# Side-chain swaps in a minibinder against a STAS domain protein

A histidine, able both to form hydrogen bonds and to offer a flat ring for packing, stands among the leucines and alanines of a largely helical site. The site belongs to our target, a STAS domain-containing protein from unclassified Candidatus Rokubacteria.

Target sequence: MPWTLEPGRDAVRLTLSEQVDVVEAADLHRVLTELVHDRRGVAIDMSACAAIDCTTLQLLLAFRHARASGGASTTVTVAPGPVADTLRRLGLQALIGARA

Starting minibinder, 80 residues: SLSIKELMLILAKVAFTDDPEKIKKAVKQFEKALKTKTDPDVIEFIKESIKKLKSGDVTSEEWVELFEEAPELLERLQNN

Here is the predicted structure of the unmutated complex.
Amino acid sequence: MPWTLEPGRDAVRLTLSEQVDVVEAADLHRVLTELVHDRRGVAIDMSACAAIDCTTLQLLLAFRHARASGGASTTVTVAPGPVADTLRRLGLQALIGARA
Amino acid sequence: SLSIKELMLILAKVAFTDDPEKIKKAVKQFEKALKTKTDPDVIEFIKESIKKLKSGDVTSEEWVELFEEAPELLERLQNN
Repeated sequence: MPWTLEPGRDAVRLTLSEQVDVVEAADLHRVLTELVHDRRGVAIDMSACAAIDCTTLQLLLAFRHARASGGASTTVTVAPGPVADTLRRLGLQALIGARA
Repeated sequence: SLSIKELMLILAKVAFTDDPEKIKKAVKQFEKALKTKTDPDVIEFIKESIKKLKSGDVTSEEWVELFEEAPELLERLQNN
């Protein structure tokens, strides 16, 4: 499984560790749909990803945007390097305010 | 008119919304963009996006399909 979900009392942590195929991406979309209105903060940790596919990145950015529209807290952690460079090339940093 | 990149951003902004007015606005933006596009693959992408958004029931698999198709189109058009 390329991600793990660790629900807690006050926060949910979603950790991505490897690239996601199309079937796994659909499962990820279903998980994110269940979390979009969750009152807890969501922490998305991609710091272990050496690379991420564009589909997964778009899903995570769309998810963060939707939660922010409802006033919900979502943090995103990326390692310096290829994933951060991909965000910069696509111009998507401005949508979510990604933090190093 | 809206570029493919701008259409991708619109899809991202409505992928997890429950608000039908945001969906309707996105559809209108896609319909306007359709009038100005000449590339057959872009036209088909926009038509499929409109069809899915109007259905009111876009599945997880359909969202993933849209998010895979749009970047591929963008890269091909920029490299032509």

All structures and outcomes here are computed predictions, not laboratory measurements. Each round makes swaps in the template, the best binder so far, and compares the variant with it.

## Round 1: M8V

Binder Met8, in helix 1, only grazes target Gln58. With valine, predicted binding is reduced. Valine grazes the same residue, so the contacts leave the loss unexplained.

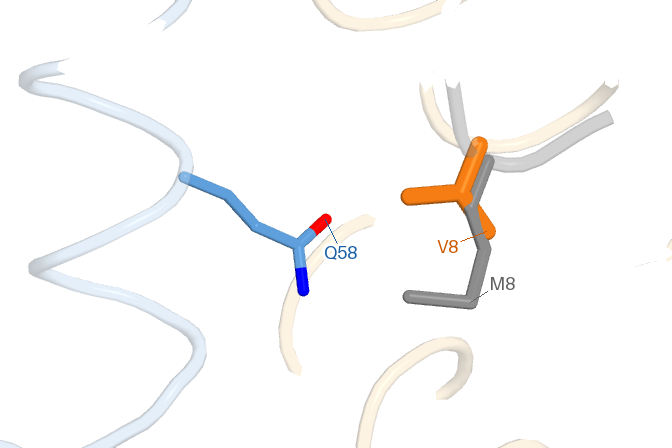
M8V beside target Gln58, with the old side chain gray, the new one orange and the target blue. Only one of the repeated predictions is pictured each time, with dashes for its possible hydrogen bonds; the description keeps to bonds found in a majority of the models.

## Round 2: W63Y

Binder Trp63, in helix 4, lies against target His29. Predicted affinity decreases sharply, and the variant cannot be placed reliably on the target. Tyrosine's smaller ring probably cannot replace the broad indole surface.

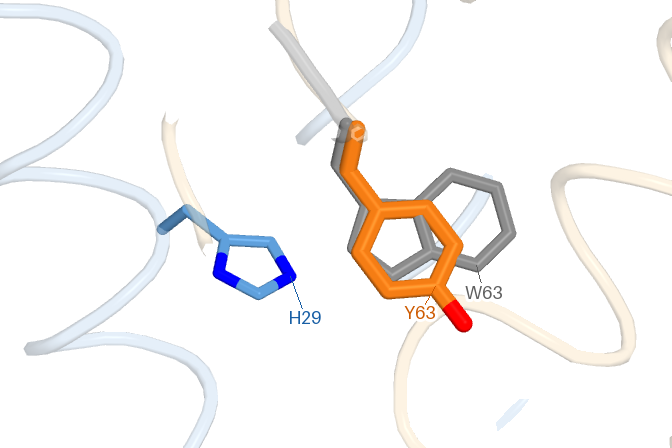
W63Y with target His29.

## Round 3: E21K

Binder Glu21, in helix 2, makes no lasting contact with the target. Reversing its charge leaves predicted binding essentially unchanged. Lysine finds no partner either, and the template stays.

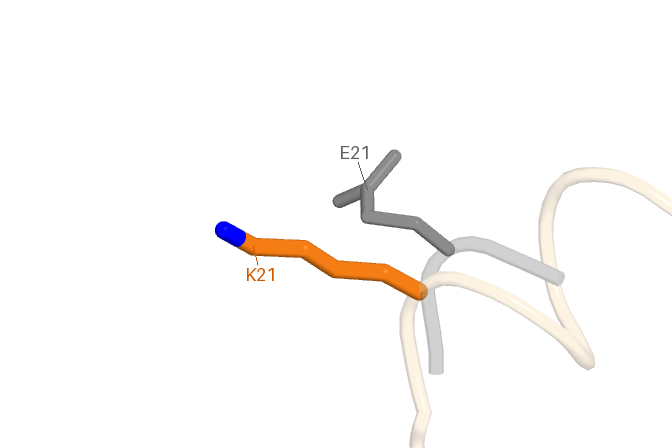
E21K, with no target residue near enough to draw.

## Round 4: D18Y/V64Y/F67Q

The binder's loop residue Asp18 hydrogen-bonds to target His37. In helix 4, Val64 meets target Val22, Ala25 and Ala26, while Phe67 covers Thr55, Gln58 and Leu59 and has a backbone hydrogen bond with Gln58.

The variant is predicted to bind far more weakly. No dependable complex emerges. Tyrosine may crowd valine's place, but no swap is tested separately.

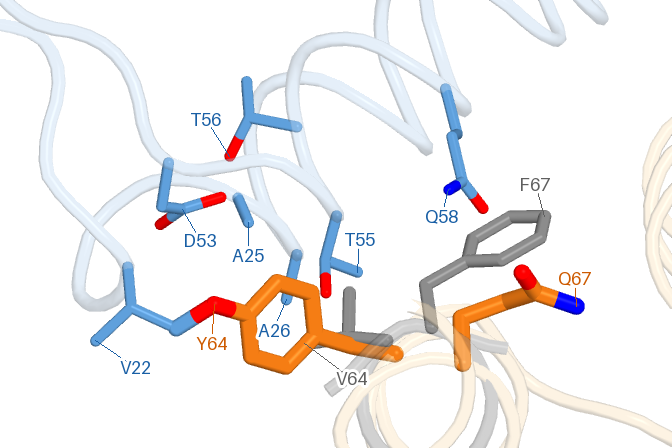
V64Y and F67Q with target residues including Val22, Ala25, Thr55 and Gln58.

## Round 5: A15T/F16I/K22R

In the binder's loop, Ala15 brushes target His29 and Ala62, and Phe16 nestles among His29, Leu32, Thr33, Ala62 and Phe63. Binder Lys22 skims target Ser69.

Together the swaps are expected to reduce affinity greatly. Thr15 hydrogen-bonds to target His29 and Arg22 still skims Ser69, but the binder shifts. Ile16 reaches target Val36 while losing His29 and Thr33, and binder Trp63 also leaves His29. The missing aromatic ring is a plausible cause, though unproven.

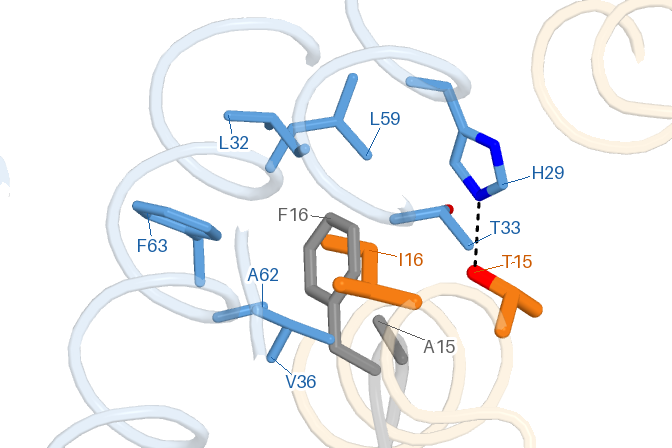
F16I and A15T with target residues including His29, Leu32, Ala62 and Phe63.

## Round 6: E61I

Binder Glu61, in helix 4, rests on target Ala26 and forms a salt bridge with Arg30. With isoleucine, predicted binding is severely reduced. The variant's placement is uncertain, probably because a hydrocarbon side chain cannot pair with the arginine's charge.

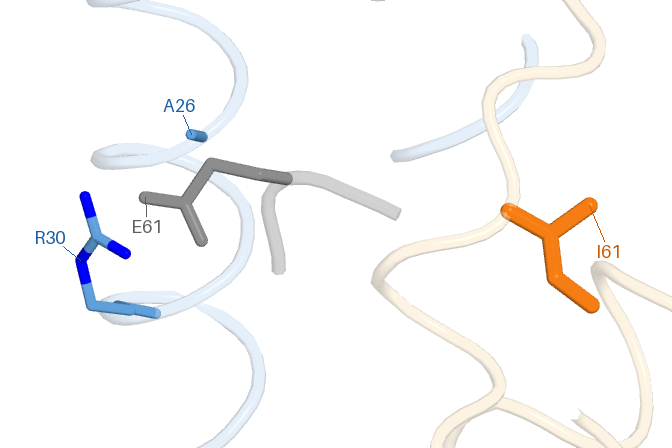
E61I laid onto the earlier design's pose, with target Ala26 and Arg30.

## Round 7: A15G/F67A/E68R

Binder Ala15 lightly touches target His29 and Ala62. Phe67 spans target Thr55, Gln58 and Leu59, and binder Glu68 leans on Thr55.

The combination is computed to be favorable and becomes the template. Gly15 makes a backbone hydrogen bond to target His29, Ala67 keeps contact with Gln58, and Arg68 grazes Cys54 and Thr55. Helix 1 gains too: binder Lys5 bonds to the backbone of target Gly91, and Met8 adds a backbone hydrogen bond with Gln58 and contact with Leu92. Less bulk may let the binder settle closer, but the credit belongs to the set.

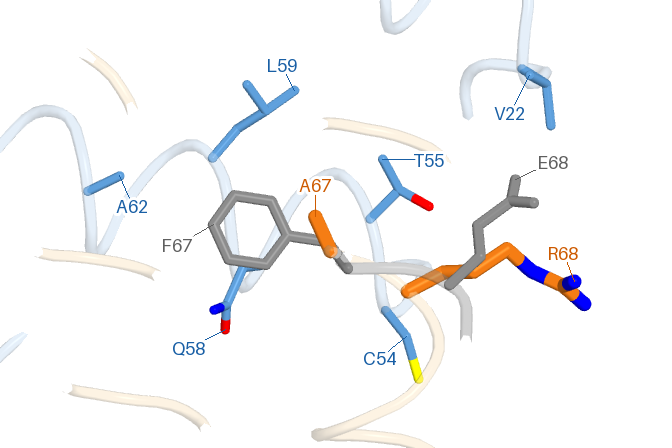
F67A and E68R with target residues including Cys54, Thr55 and Gln58.

## Round 8: R68K/P71S/E72K

Along binder helix 4, Arg68 skims target Cys54 and Thr55, while Pro71 and Glu72 both sit against Cys54.

Predicted affinity decreases. Ser71 hydrogen-bonds to target Gln58 and the backbone of Cys54 and Thr55, but Lys72 loses contact and Lys68 only brushes Val22 and Thr55. Binder Met8 and Trp63 lose interactions with target Gln58, so the new bonds may come at the expense of the wider fit.

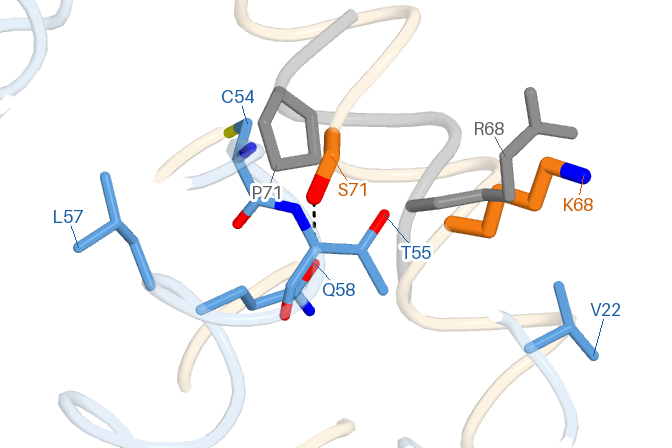
P71S and R68K with target residues including Val22, Cys54, Thr55 and Gln58.

## Round 9: F16Y/E72Y

In this template, binder Phe16 is enclosed by target His29, Leu32, Thr33, Val36, Ala62, Phe63 and Ala66. Binder Glu72 touches target Cys54.

The pair is computed to be strongly unfavorable. Tyr16 keeps its neighbors and hydrogen-bonds to the backbone of target Leu59, but Tyr72 finds no partner, and binder Trp63 loses target Gln58 and Ala62. A hydroxyl may fit poorly in this mostly nonpolar pocket, though E72Y could also contribute.

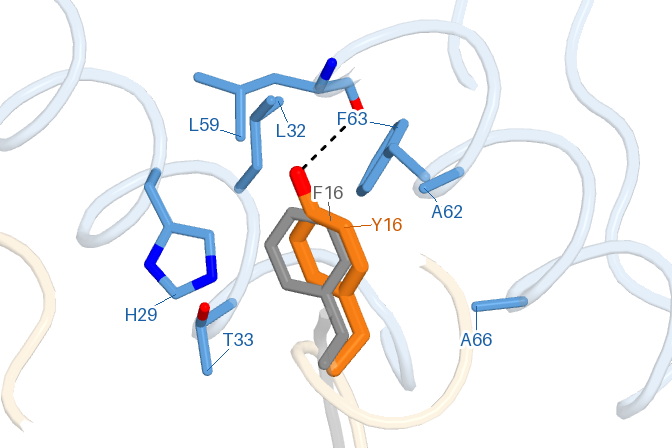
F16Y with target residues including His29, Leu32, Leu59 and Phe63.

## Round 10: P71S

Binder Pro71, against target Cys54, now changes alone. The variant is predicted to bind more weakly. Serine hydrogen-bonds to target Thr55 and Gln58, and binder Met8 gains Cys54, but Met8 loses target Leu92 and binder Ala12 loses Leu61 and Ala62. The polar bonds seem a poor exchange for helix 1 packing, and this swap may account for the loss in round 8.

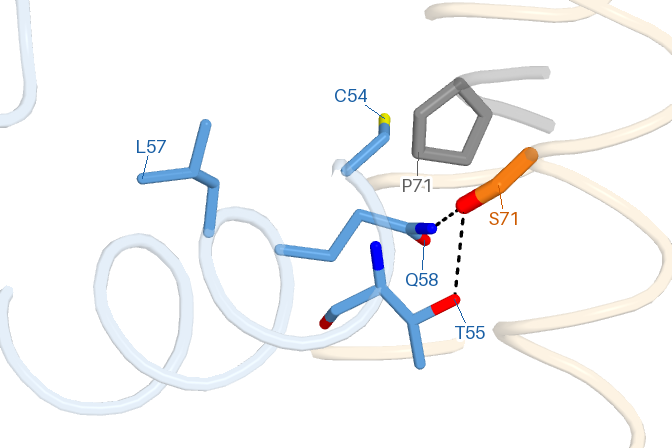
P71S with target Cys54, Thr55, Leu57 and Gln58.

## Round 11: L2F

Binder Leu2, near the amino terminus, has no persistent target contact. With phenylalanine, predicted binding is improved, and the swap joins the template. Phe2 also stays clear of the target, so contacts do not explain the gain.

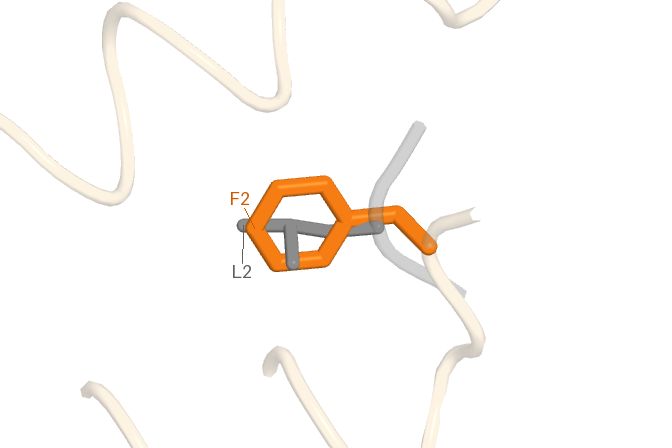
L2F, with no target residue near enough to draw.

## Round 12: E61M/W63Y/Q78R

Binder Glu61 pairs with target Arg30, and Trp63 now lies across target His29, Gln58, Leu59 and Ala62. Binder Gln78 grazes target Arg89 and Leu90.

Predicted affinity decreases steeply. The modelled arrangement is unreliable. Losing both the salt bridge and the indole probably suffices, given rounds 2 and 6, and the effect of Q78R remains unknown.

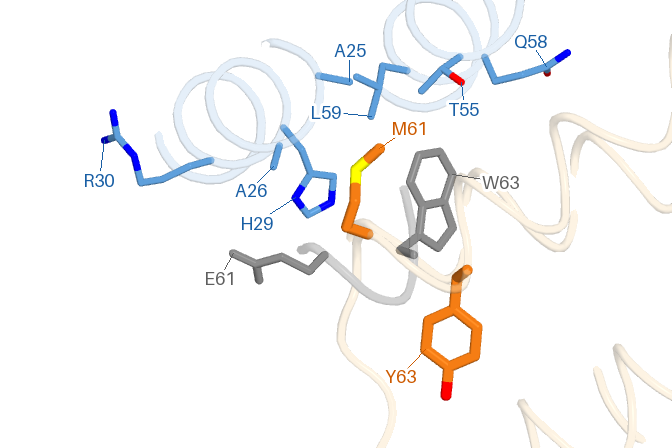
W63Y and E61M with target residues including His29, Arg30, Gln58 and Leu59.

## Round 13: S60Y/L74F

In binder helix 4, Ser60 tucks against target Ala26, His29 and Arg30, hydrogen-bonding to the histidine. Binder Leu74 meets target Leu90.

These enlargements are expected to reduce affinity drastically. No credible complex forms in the model. Tyrosine likely overfills serine's niche, although Phe74 may share the blame.

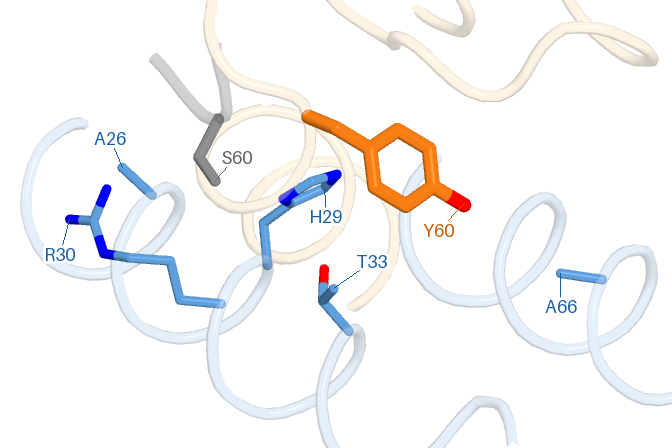
S60Y laid onto the earlier design's pose, with target residues including Ala26, His29 and Arg30.

## Round 14: K5I

Binder Lys5 hydrogen-bonds to the backbone of target Gly91 and lies along Leu92. Predicted binding is about the same with isoleucine, and lysine is retained. Ile5 merely brushes target Leu90 and Leu95, suggesting that the lysine's bond is dispensable.

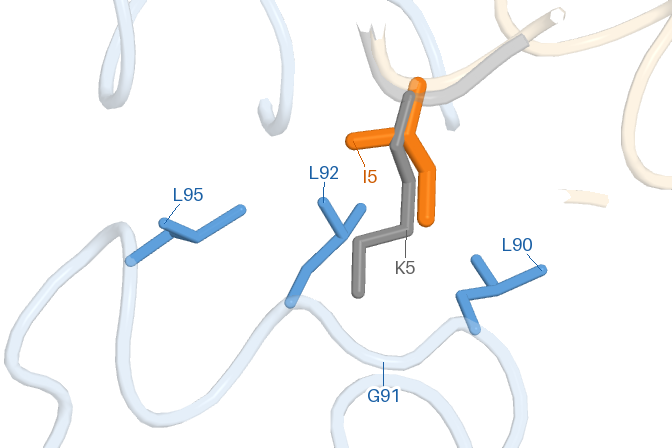
K5I with target Leu90, Gly91, Leu92 and Leu95.

## Round 15: L11G/E61R

Binder Leu11, in helix 1, skims target Gln58, and binder Glu61 makes its salt bridge with target Arg30. The variant is predicted to bind much more weakly. Its position on the target is unresolved. Arginine facing arginine should repel, and glycine may also loosen the helix.

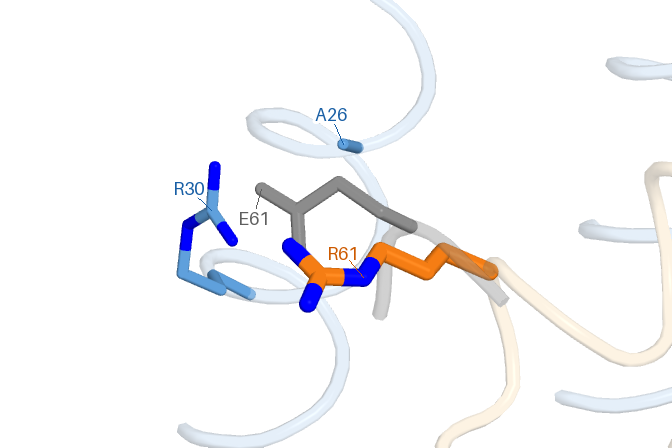
E61R laid onto the earlier design's pose, with target Ala26 and Arg30.

## Round 16: L11M/F16Y/R68M

Binder Leu11 and Arg68 lightly touch the target, at Gln58 and at Cys54 and Thr55 respectively, while Phe16 fills its pocket. The set is computed to be highly unfavorable. It yields no trustworthy placement. Tyr16, shared with round 9, is a suspect but is never tested alone.

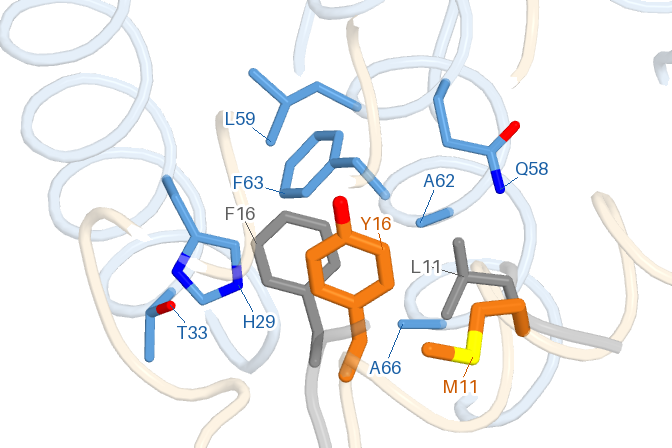
F16Y and L11M laid onto the earlier design's pose, with target residues including His29, Gln58 and Phe63.

## Round 17: S3T/P71G

Binder Ser3 makes no regular contact with the target, and Pro71 rests on target Cys54.

Predicted affinity increases, making this the new template. Thr3 remains unengaged and Gly71 only grazes target Cys54, which now meets binder Glu75 instead of Glu72. Removing the proline ring may let helix 4 reseat, although S3T could contribute.

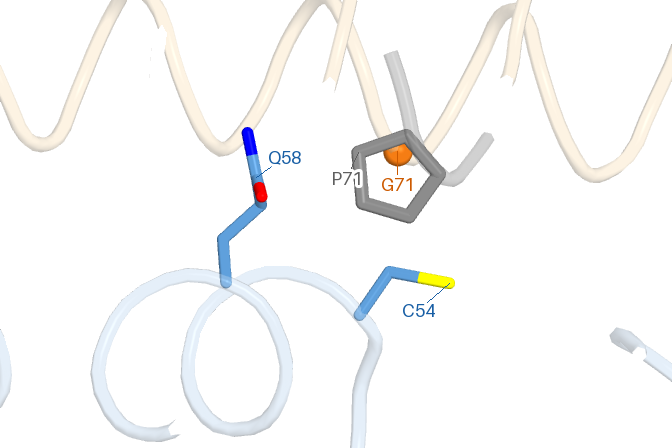
P71G with target Cys54 and Gln58.

## Round 18: G71N

Binder Gly71 is just within reach of target Cys54. With asparagine, predicted binding is greatly reduced. Asn71 hydrogen-bonds to target Thr55, Gln58 and the Cys54 backbone, yet binder Lys5, Phe16 and Glu75 lose their contacts with target Leu92, Ala66 and Cys54 respectively. As with serine, local bonds appear to disturb the fit elsewhere.

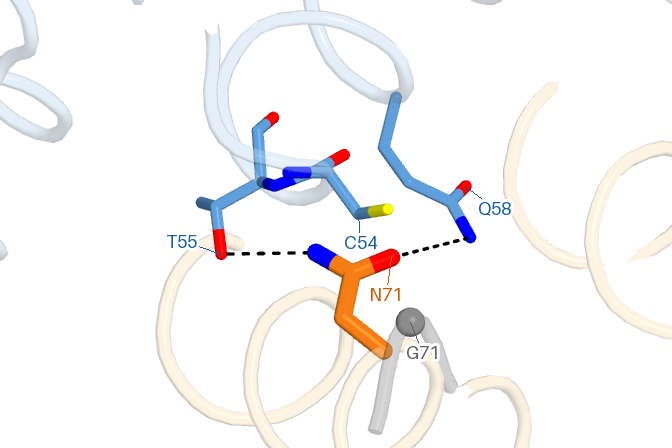
G71N with target Cys54, Thr55 and Gln58.

## The final design

The best design comes from round 17 and carries L2F/S3T/A15G/F67A/E68R/P71G. It is predicted to bind far more tightly than the starting binder, with a confidently modelled interface.

Final sequence: SFTIKELMLILAKVGFTDDPEKIKKAVKQFEKALKTKTDPDVIEFIKESIKKLKSGDVTSEEWVELAREAGELLERLQNN

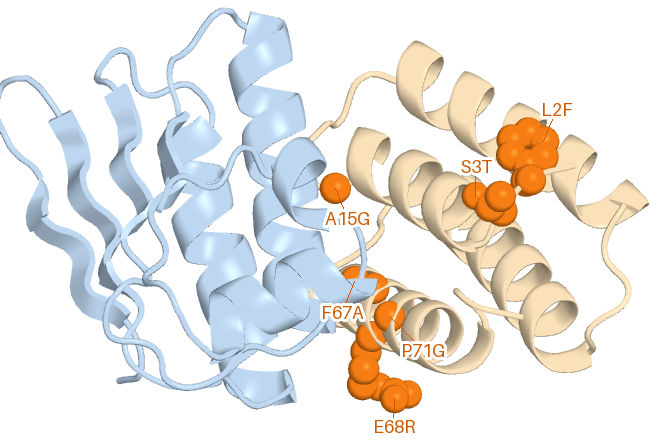
The final complex, target pale blue and binder pale orange, with side chains that differ from the start as orange spheres.

## What this target wants

The predictions favor a binder built around target His29. Binder Trp63 offers it a broad aromatic surface, small Ser60 and the Gly15 backbone hydrogen-bond to it, and Phe16 fills the adjoining nonpolar pocket. Nearby, position 61 calls for an acidic side chain to pair with target Arg30. The evidence is most direct for Trp63 and Glu61, each changed alone.

Near target Cys54 and Gln58, the predictions favor small residues, Ala67 and Gly71, though both arrived with other swaps. Methionine is preferred to valine at binder position 8, and Phe2 helps for reasons the contacts do not reveal. Binder Leu9, Ala12 and Leu74 supply nonpolar contacts with target Leu61, Ala62, Leu90 and Leu92, and binder Glu75 adds a salt bridge to target Arg89.

The predictions argue against tyrosine at binder position 63, loss of the acid at 61, and serine or asparagine at 71. Less certainly, they discourage replacing Phe16 or adding bulk at 60 and 64. On this surface, a new hydrogen bond is no guarantee of better predicted binding, especially when packing is lost elsewhere.